# Notebook: a nanobody against a NIPSNAP domain-containing protein

The target is a NIPSNAP domain-containing protein from Microbacteriaceae.

Target sequence: MRPPSTEPRVVQLRRYQLAPGSYAEFTQWWAERMRPLRLAAGFAIDFAYGLPESEEFVWAVSAAGDRTDFLALEAAYLASEARAEVMLTQPERALSMRVGFVDQVG

Starting nanobody, with residues numbered sequentially along the chain: QVQLQESGGGLVEAGGSLRLSCLGSGLYFRITNAGWFRQAPGKEREFVASINRSGTETNYADSVKGRFTISRDNAKNTVYLQMSSLKPEDTAVYYCAGAIKFKAAVWGQGTQVTVSS

Structure prediction before any mutation:
């Protein structure tokens, strides 16, 4: 992570519907394994919130630069052994994911 | 106390098939996600395929999708990797891995697969 900068940042919002009954295990795994993995890969975590009654998880990941820079960082991350090993420890997979780039409003 | 032992590797011609097996010891193996990874000389170890505890969900690296199939037989404490349409690029040591919840993976010692052109 770089010092504070005027450079643009790209934010990707990730919204998950979790498998029934998996909320506690998934959110613990995310905090203990996924968050450190993303940070080590060069992303920032802008926020992460769980919705326990509906078993949803909503979080945002960002990187400096433009969308091309984000996609290059993401490609390296997706191919990394570190990610593959962490994903092996993942509890039940999310039932669905909605992922998209977003603009800051305000 | 989980131990993993791979078998089924060997020399095979391009276009051929092999089935790798990963035998797990201990009761804990049935309750863990499992996967196959491979490492070619001079390269980083890479993900190949994974399967969840119940065998209901699988994932594949793009480079093997459509050619490799992971499966498991929990009664036999065994995870399989059926490899077909093999290419020289698939030449590597193949490692079985198992994970216990949030802990680091437990690894086998590996089995060599060599695909000749």
């Amino acid at each position: 992570m770089r010092p504070p900068s005027t450079e643009p940042r790209v934010v990707q919002l990730r919204r998950y519907q979790l498998a029934p009954g998996s909320y506690a295990e998934f959110t613990q795994w995310w905090a203990e394994r996924m968050r450190p993995l993303r940070l080590a890969a060069g992303f920032a975590i802008d926020f992460a919130y769980g919705l326990p009654e509906s078993e949803e998880f909503v979080w945002a990941v960002s990187a400096a630069g433009d969308r091309t820079d984000f996609l290059a960082l993401e490609a390296a991350y997706l191919a990394s052994e570190a990610r593959a090993e962490v994903m092996l420890t993942q509890p039940e997979r999310a039932l669905s994911m909605r992922v998209g780039f977003v603009d800051q409003v305000g | 106390q989980v131990q993993l032992q791979e078998s089924g590797g060997g020399l095979v011609e391009a276009g051929g098939s092999l089935r790798l097996s990963c035998l797990g010891s201990g009761l804990y193996f049935r309750i863990t996600n499992a996967g196959w990874f491979r490492q070619a000389p001079g390269k980083e170890r890479e993900f190949v395929a994974s399967i969840n505890r119940s065998g209901t969900e699988t994932n594949y690296a793009d480079s093997v999708k459509g050619r490799f199939t992971i499966s498991r037989d929990n009664a036999k404490n065994t995870v399989y990797l059926q490899m077909s349409s093999l290419k020289p690029e698939d030449t590597a040591v193949y490692y079985c891995a198992g994970a216990i919840k949030f802990k680091a993976a437990v690894w086998g010692q590996g089995t060599q697969v060599t695909v000749s052109s």

Every structure and outcome below was computed; none was measured in an assay.

## The end of CDR1

The first variant made a single swap, G35P, in the nanobody's CDR1, and its modelled interaction got weaker. The starting design stayed the best design so far. Neither Gly35 nor Pro35 could be assigned a contact, because the model did not settle on a reliable placement against the target. Glycine has no side chain, so one possible reason is that position 35 had little room for one.

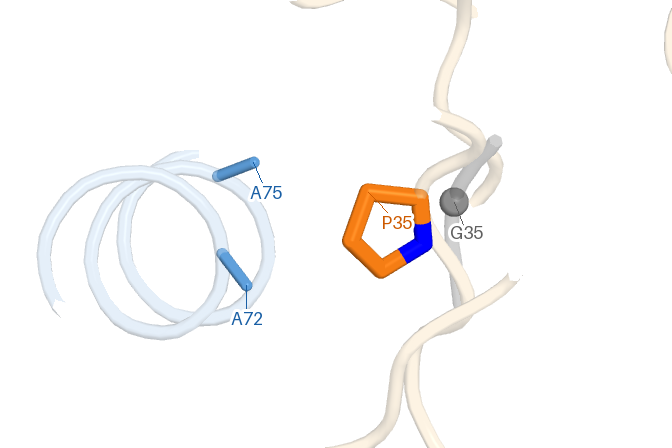
Close-up of G35P, with the old side chain in gray, the new one in orange and target residues Ala72 and Ala75 in blue; the old binder is laid onto the new pose. Dashes in these pictures mark polar contacts in a single prediction; the text counts only contacts that most of the models share.

The next variant returned to the starting design and tried G35S, a much smaller addition at the same CDR1 position. It too was predicted to bind worse, so Gly35 was kept. Serine adds only a short polar group, which suggests that even a modest side chain was unwelcome here. The placement was again too uncertain to show what either residue touched.

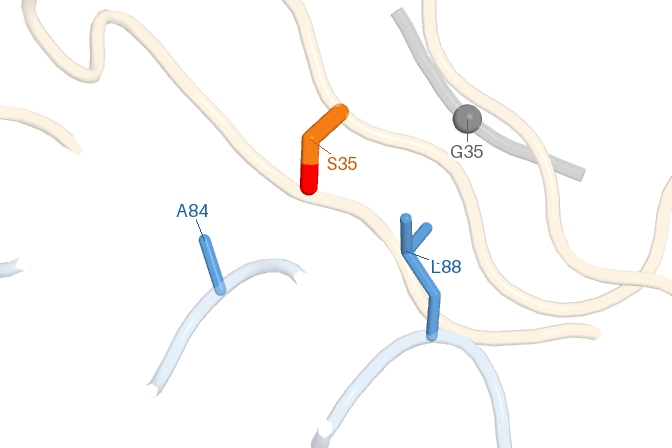
Close-up of G35S, with target residues Ala84 and Leu88 drawn.

## Into the CDR3 loop

Attention moved to CDR3 with A99R, which put a long, positively charged side chain where the starting design had a small methyl group. Predicted affinity was lower, and Ala99 stayed. The added bulk may have been hard to accommodate, but neither residue had a dependable contact to confirm it.

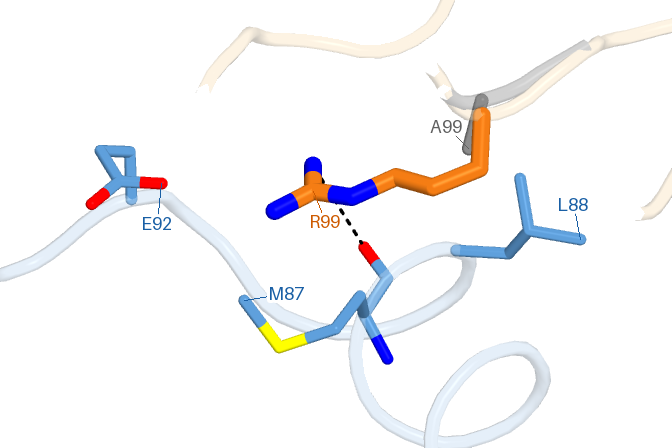
Close-up of A99R, with target residues Met87, Leu88 and Glu92 drawn and the old binder laid onto the new pose.

Two residues further along CDR3, K101Y exchanged a flexible, charged lysine for a flat aromatic tyrosine. The modelled interaction got weaker, and the starting design was retained. The swap changed charge and shape together, and with no trustworthy contacts before or after, the model did not show which mattered.

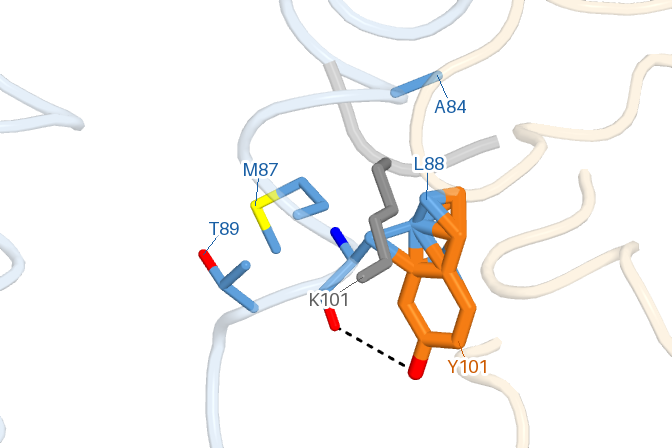
Close-up of K101Y, with target residues Ala84, Met87, Leu88 and Thr89 drawn and the old binder laid onto the new pose.

## Across the three loops

One variant then changed all three loops of the starting design: G35L in CDR1, N52Y in CDR2 and A105N in CDR3. It was expected to reduce affinity, and none of the swaps was kept. Leu35 again placed a side chain where glycine had none, but the three changes came together, so the loss could not be pinned on any one of them. No contacts were resolved at these positions.

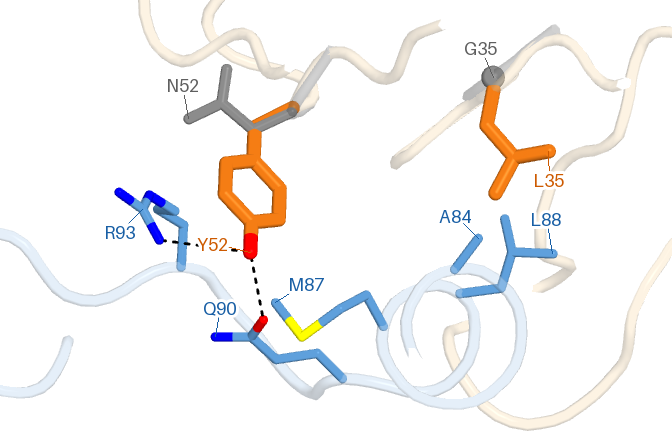
Close-up of N52Y and G35L, with target residues Ala84, Met87, Leu88, Gln90 and Arg93 drawn and the old binder laid onto the new pose.

Another triple variant combined N33E and A34P in CDR1 with A99S in CDR3. It was predicted to bind worse than the starting design, which remained the reference. The set introduced a negative charge, a rigid proline and a small hydroxyl group. Without a confident placement, their separate effects stayed hidden.

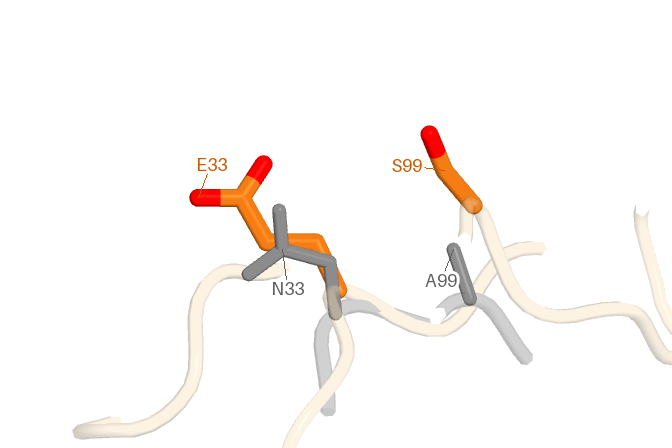
Close-up of N33E and A99S, with the old binder laid onto the new pose and no target residue close enough to be drawn.

## CDR1 at positions 33 and 35

N33K tested CDR1 position 33 alone, replacing a neutral amide with a longer, positively charged chain. Predicted affinity was lower, and Asn33 stayed. The amide's particular mix of size and polarity may have suited this spot, though the model gave no reliable contact for either residue.

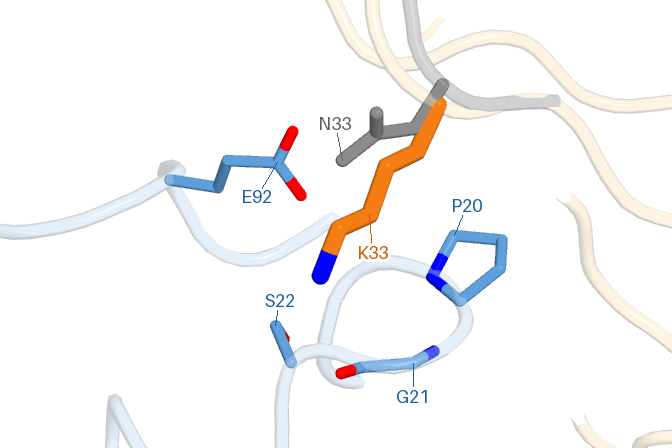
Close-up of N33K, with target residues Pro20, Gly21, Ser22 and Glu92 drawn and the old binder laid onto the new pose.

At position 35, G35F offered a large aromatic ring in place of glycine. The modelled interaction weakened, and the starting design was carried on unchanged. This fitted the idea that a side chain of any size was poorly tolerated here, although the contacts could not show why.

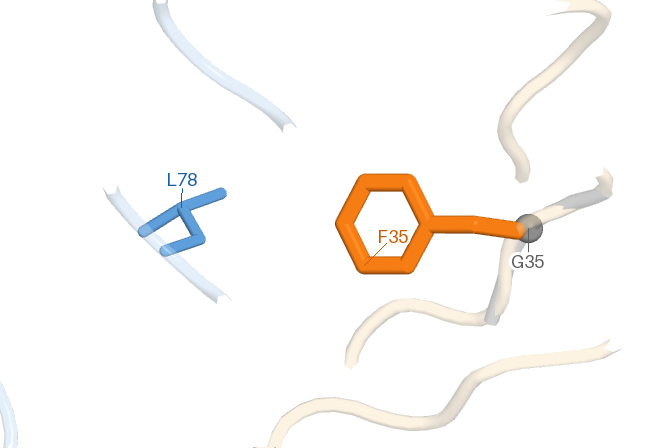
Close-up of G35F, with target residue Leu78 drawn and the old binder laid onto the new pose.

## CDR2 and CDR3

The following variant paired two CDR2 swaps, S50G and E57D, with A99N in CDR3. It was predicted to bind worse, and all three were dropped. E57D kept the negative charge on a shorter side chain, while S50G removed a side chain and A99N added a polar one. Nothing in the uncertain model separated their contributions.

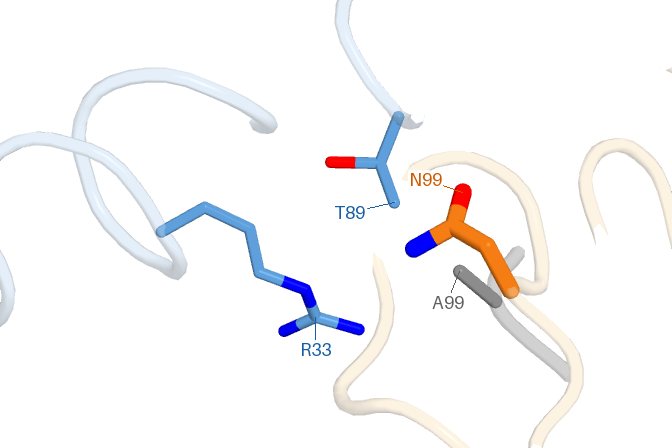
Close-up of A99N, with target residues Arg33 and Thr89 drawn and the old binder laid onto the new pose.

A105V, near the end of CDR3, was a conservative swap from one greasy residue to a slightly larger, branched one. Even so, it was expected to reduce affinity, and Ala105 was kept. A little extra hydrophobic bulk was evidently not enough to help the starting design in the model. No dependable contact explained the loss.

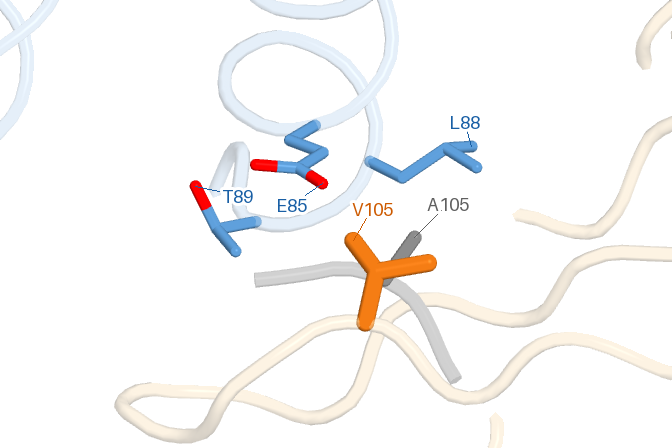
Close-up of A105V, with target residues Glu85, Leu88 and Thr89 drawn and the old binder laid onto the new pose.

## CDR1 position 33 once more

N33V replaced the CDR1 asparagine with a purely hydrophobic side chain. Its modelled interaction was weaker, so Asn33 remained. Valine cannot form side-chain hydrogen bonds, and losing that ability may have hurt, but the contacts at this position were still unresolved.

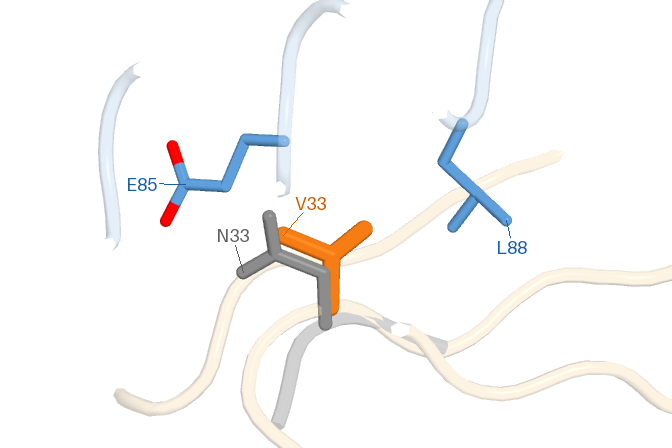
Close-up of N33V, with target residues Glu85 and Leu88 drawn and the old binder laid onto the new pose.

## CDR2 and CDR3 in combination

E57L and T58I in CDR2 were then joined by F102Y in CDR3. Predicted affinity was about the same, so the starting design was kept. The CDR2 swaps made that loop greasier, while F102Y preserved an aromatic ring and added a hydroxyl group. Small effects could have cancelled out; the model gave no firm contacts with which to tell.

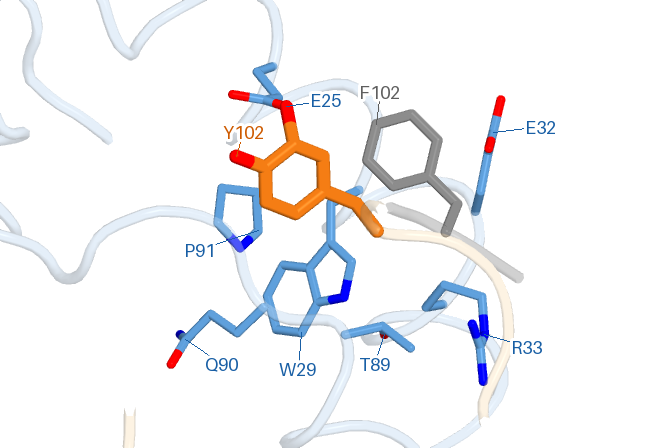
Close-up of F102Y, with target residues Glu25, Trp29, Glu32, Arg33, Thr89, Gln90 and Pro91 drawn.

Next came N52G in CDR2 with G98E and A99V in CDR3. This variant was predicted to bind worse, and the starting design was still the one to build on. Together the swaps removed a polar side chain, added a negative charge and enlarged a small residue. The cause could not be assigned to any of them.

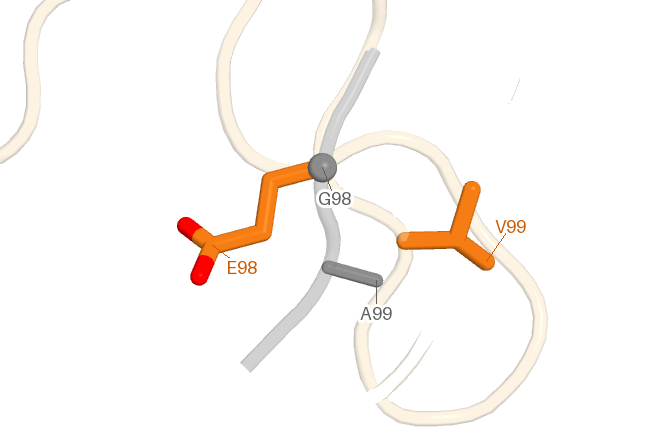
Close-up of A99V and G98E, with the old binder laid onto the new pose and no target residue close enough to be drawn.

T58K in CDR2 was combined with F102R and A105L in CDR3. The modelled interaction became far stronger, and all three swaps were carried forward in a new best design so far. The placement was now clear enough to read contacts. The binder's Arg102 formed a salt bridge with the target's Glu32, a hydrogen bond with Gln28, and packing contacts with Gln28 and Trp29. Leu105 packed against Glu85 and Leu88, whereas Lys58 had no steady target contact. The pairing of opposite charges at Glu32 probably helped, but the swaps were not tested separately.

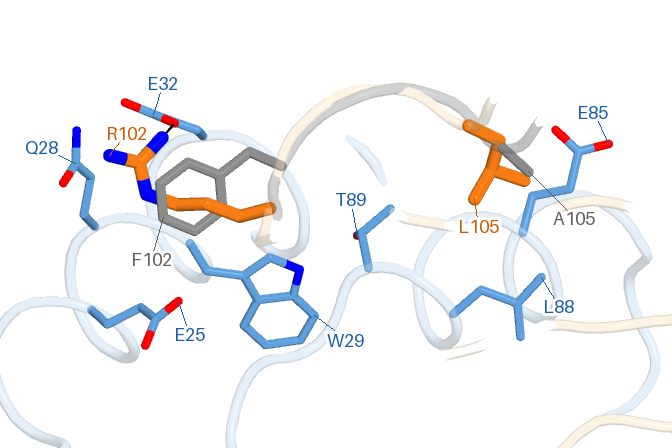
Close-up of F102R and A105L, with target residues Glu25, Gln28, Trp29, Glu32, Glu85, Leu88 and Thr89 drawn.

## The middle of CDR3

K103F was made alone on that new design, and it was predicted to bind far better again. It was carried forward with the three earlier swaps. Lys103 had made only slight contact with the target's Arg33 and Thr89. Phe103 packed across Glu25, Gln28, Trp29, Glu32, Arg33 and Pro91, and its backbone hydrogen-bonded to Arg33. Some contacts were given up: Ala99 no longer packed on Thr89, nor Arg102 on Trp29. The likely reason for the gain was the broad aromatic surface that replaced a charged chain.

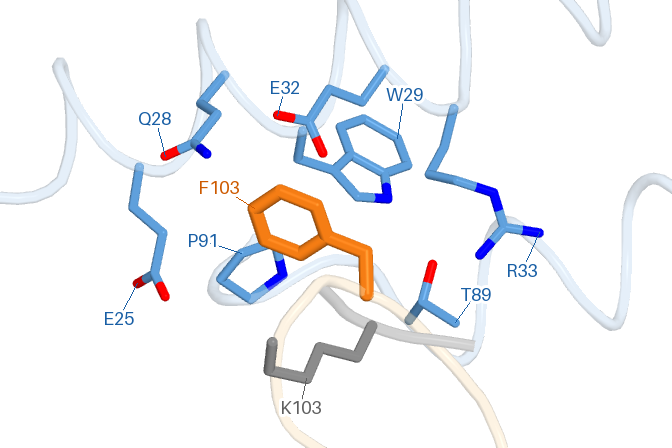
Close-up of K103F, with target residues Glu25, Gln28, Trp29, Glu32, Arg33, Thr89 and Pro91 drawn.

A further CDR3 variant joined A97F, F103K and L105Y. It was predicted to bind far worse, and the best design so far was unchanged. Before the swaps, Ala97 had grazed Leu88, Phe103 had made its wide set of contacts, and Leu105 had packed on Glu85, Leu88 and Thr89. Afterward, the model no longer gave a reliable placement. Losing the aromatic ring at 103 was a plausible contributor, but the other two swaps could also have done harm.

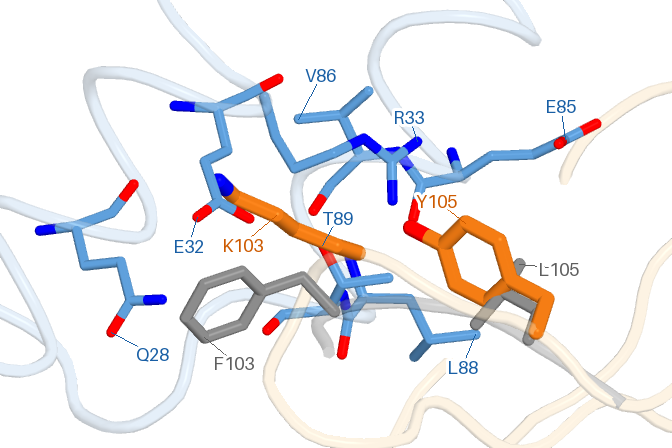
Close-up of F103K and L105Y, with the variant laid onto the earlier design's pose and target residues Gln28, Glu32, Arg33, Glu85, Val86, Leu88 and Thr89 drawn.

## CDR2 and the neighboring CDR3 turn

S50N and E57Y in CDR2 were combined with A104G in CDR3. Predicted affinity was far lower, and none of these swaps was kept. Glu57 had packed on the target's Arg93 and formed a salt bridge with it; Tyr57 kept the packing but lost the salt bridge. Gly104 lost Ala104's light contacts with Arg33 and Thr89, while position 50 still only grazed Leu88. The missing charge pair was a reasonable suspect, though the swaps were not separated.

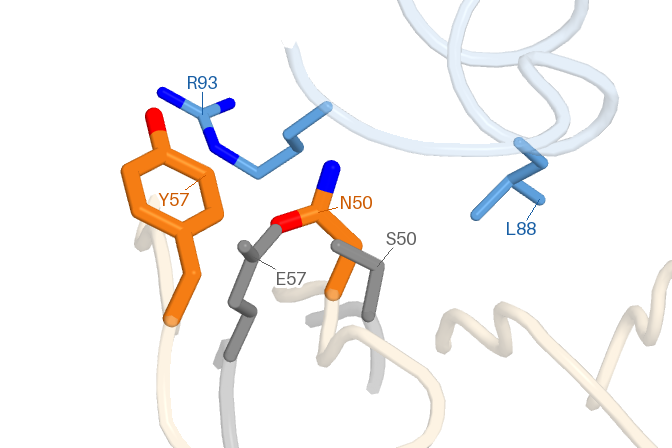
Close-up of E57Y and S50N, with target residues Leu88 and Arg93 drawn.

## The completed interface

The overall best design carried T58K, F102R, K103F and A105L. It was predicted to bind far better than the starting nanobody, with moderate confidence in the modelled interface.

Final sequence: QVQLQESGGGLVEAGGSLRLSCLGSGLYFRITNAGWFRQAPGKEREFVASINRSGTEKNYADSVKGRFTISRDNAKNTVYLQMSSLKPEDTAVYYCAGAIKRFALVWGQGTQVTVSS

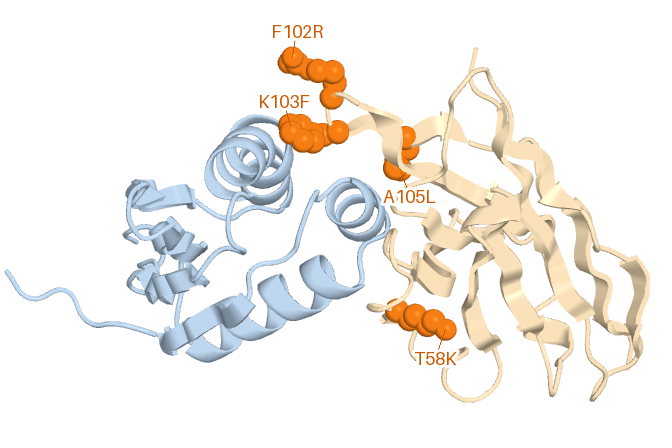
The whole final complex, with the target in pale blue, the binder in pale orange and the side chains that differ from the start shown as orange spheres.

## What this target wants from a binder

The predictions favor a CDR3 that combines charge with greasy surface. Position 103 has the clearest lesson: phenylalanine, tested alone, greatly improved on lysine, and the variant that restored lysine fared far worse, albeit with other swaps. Position 102 appears to suit a positive side chain facing the target's Glu32, and position 105 a leucine against Glu85, Leu88 and Thr89. Both arrived together with T58K, so their individual shares are unknown. Valine at 105 did not help the starting design.

In CDR1, the predictions favor keeping Asn33, whose side chain hydrogen-bonds to the backbone of Leu88 and Gln90 in the final model. Gly35 is best left without a side chain. In CDR2, Glu57 is worth keeping for its salt bridge with Arg93, although the evidence is mixed: leucine there, within a triple variant, made no difference to the starting design.

The framework contributes too. Phe37 packs on Glu81, Ala84, Glu85 and Leu88; Phe47 packs on Ala84; Trp107 packs on Glu85; and Arg45 forms salt bridges with Glu81 and Glu85. These residues were never varied, so their importance is inferred from contacts alone.

The predictions advise against a larger side chain at Ala99, where arginine alone did worse, and against replacing Lys101 with tyrosine. Losses at positions 50, 52, 97, 98 and 104 came only in combinations, so caution there is reasonable but unproven.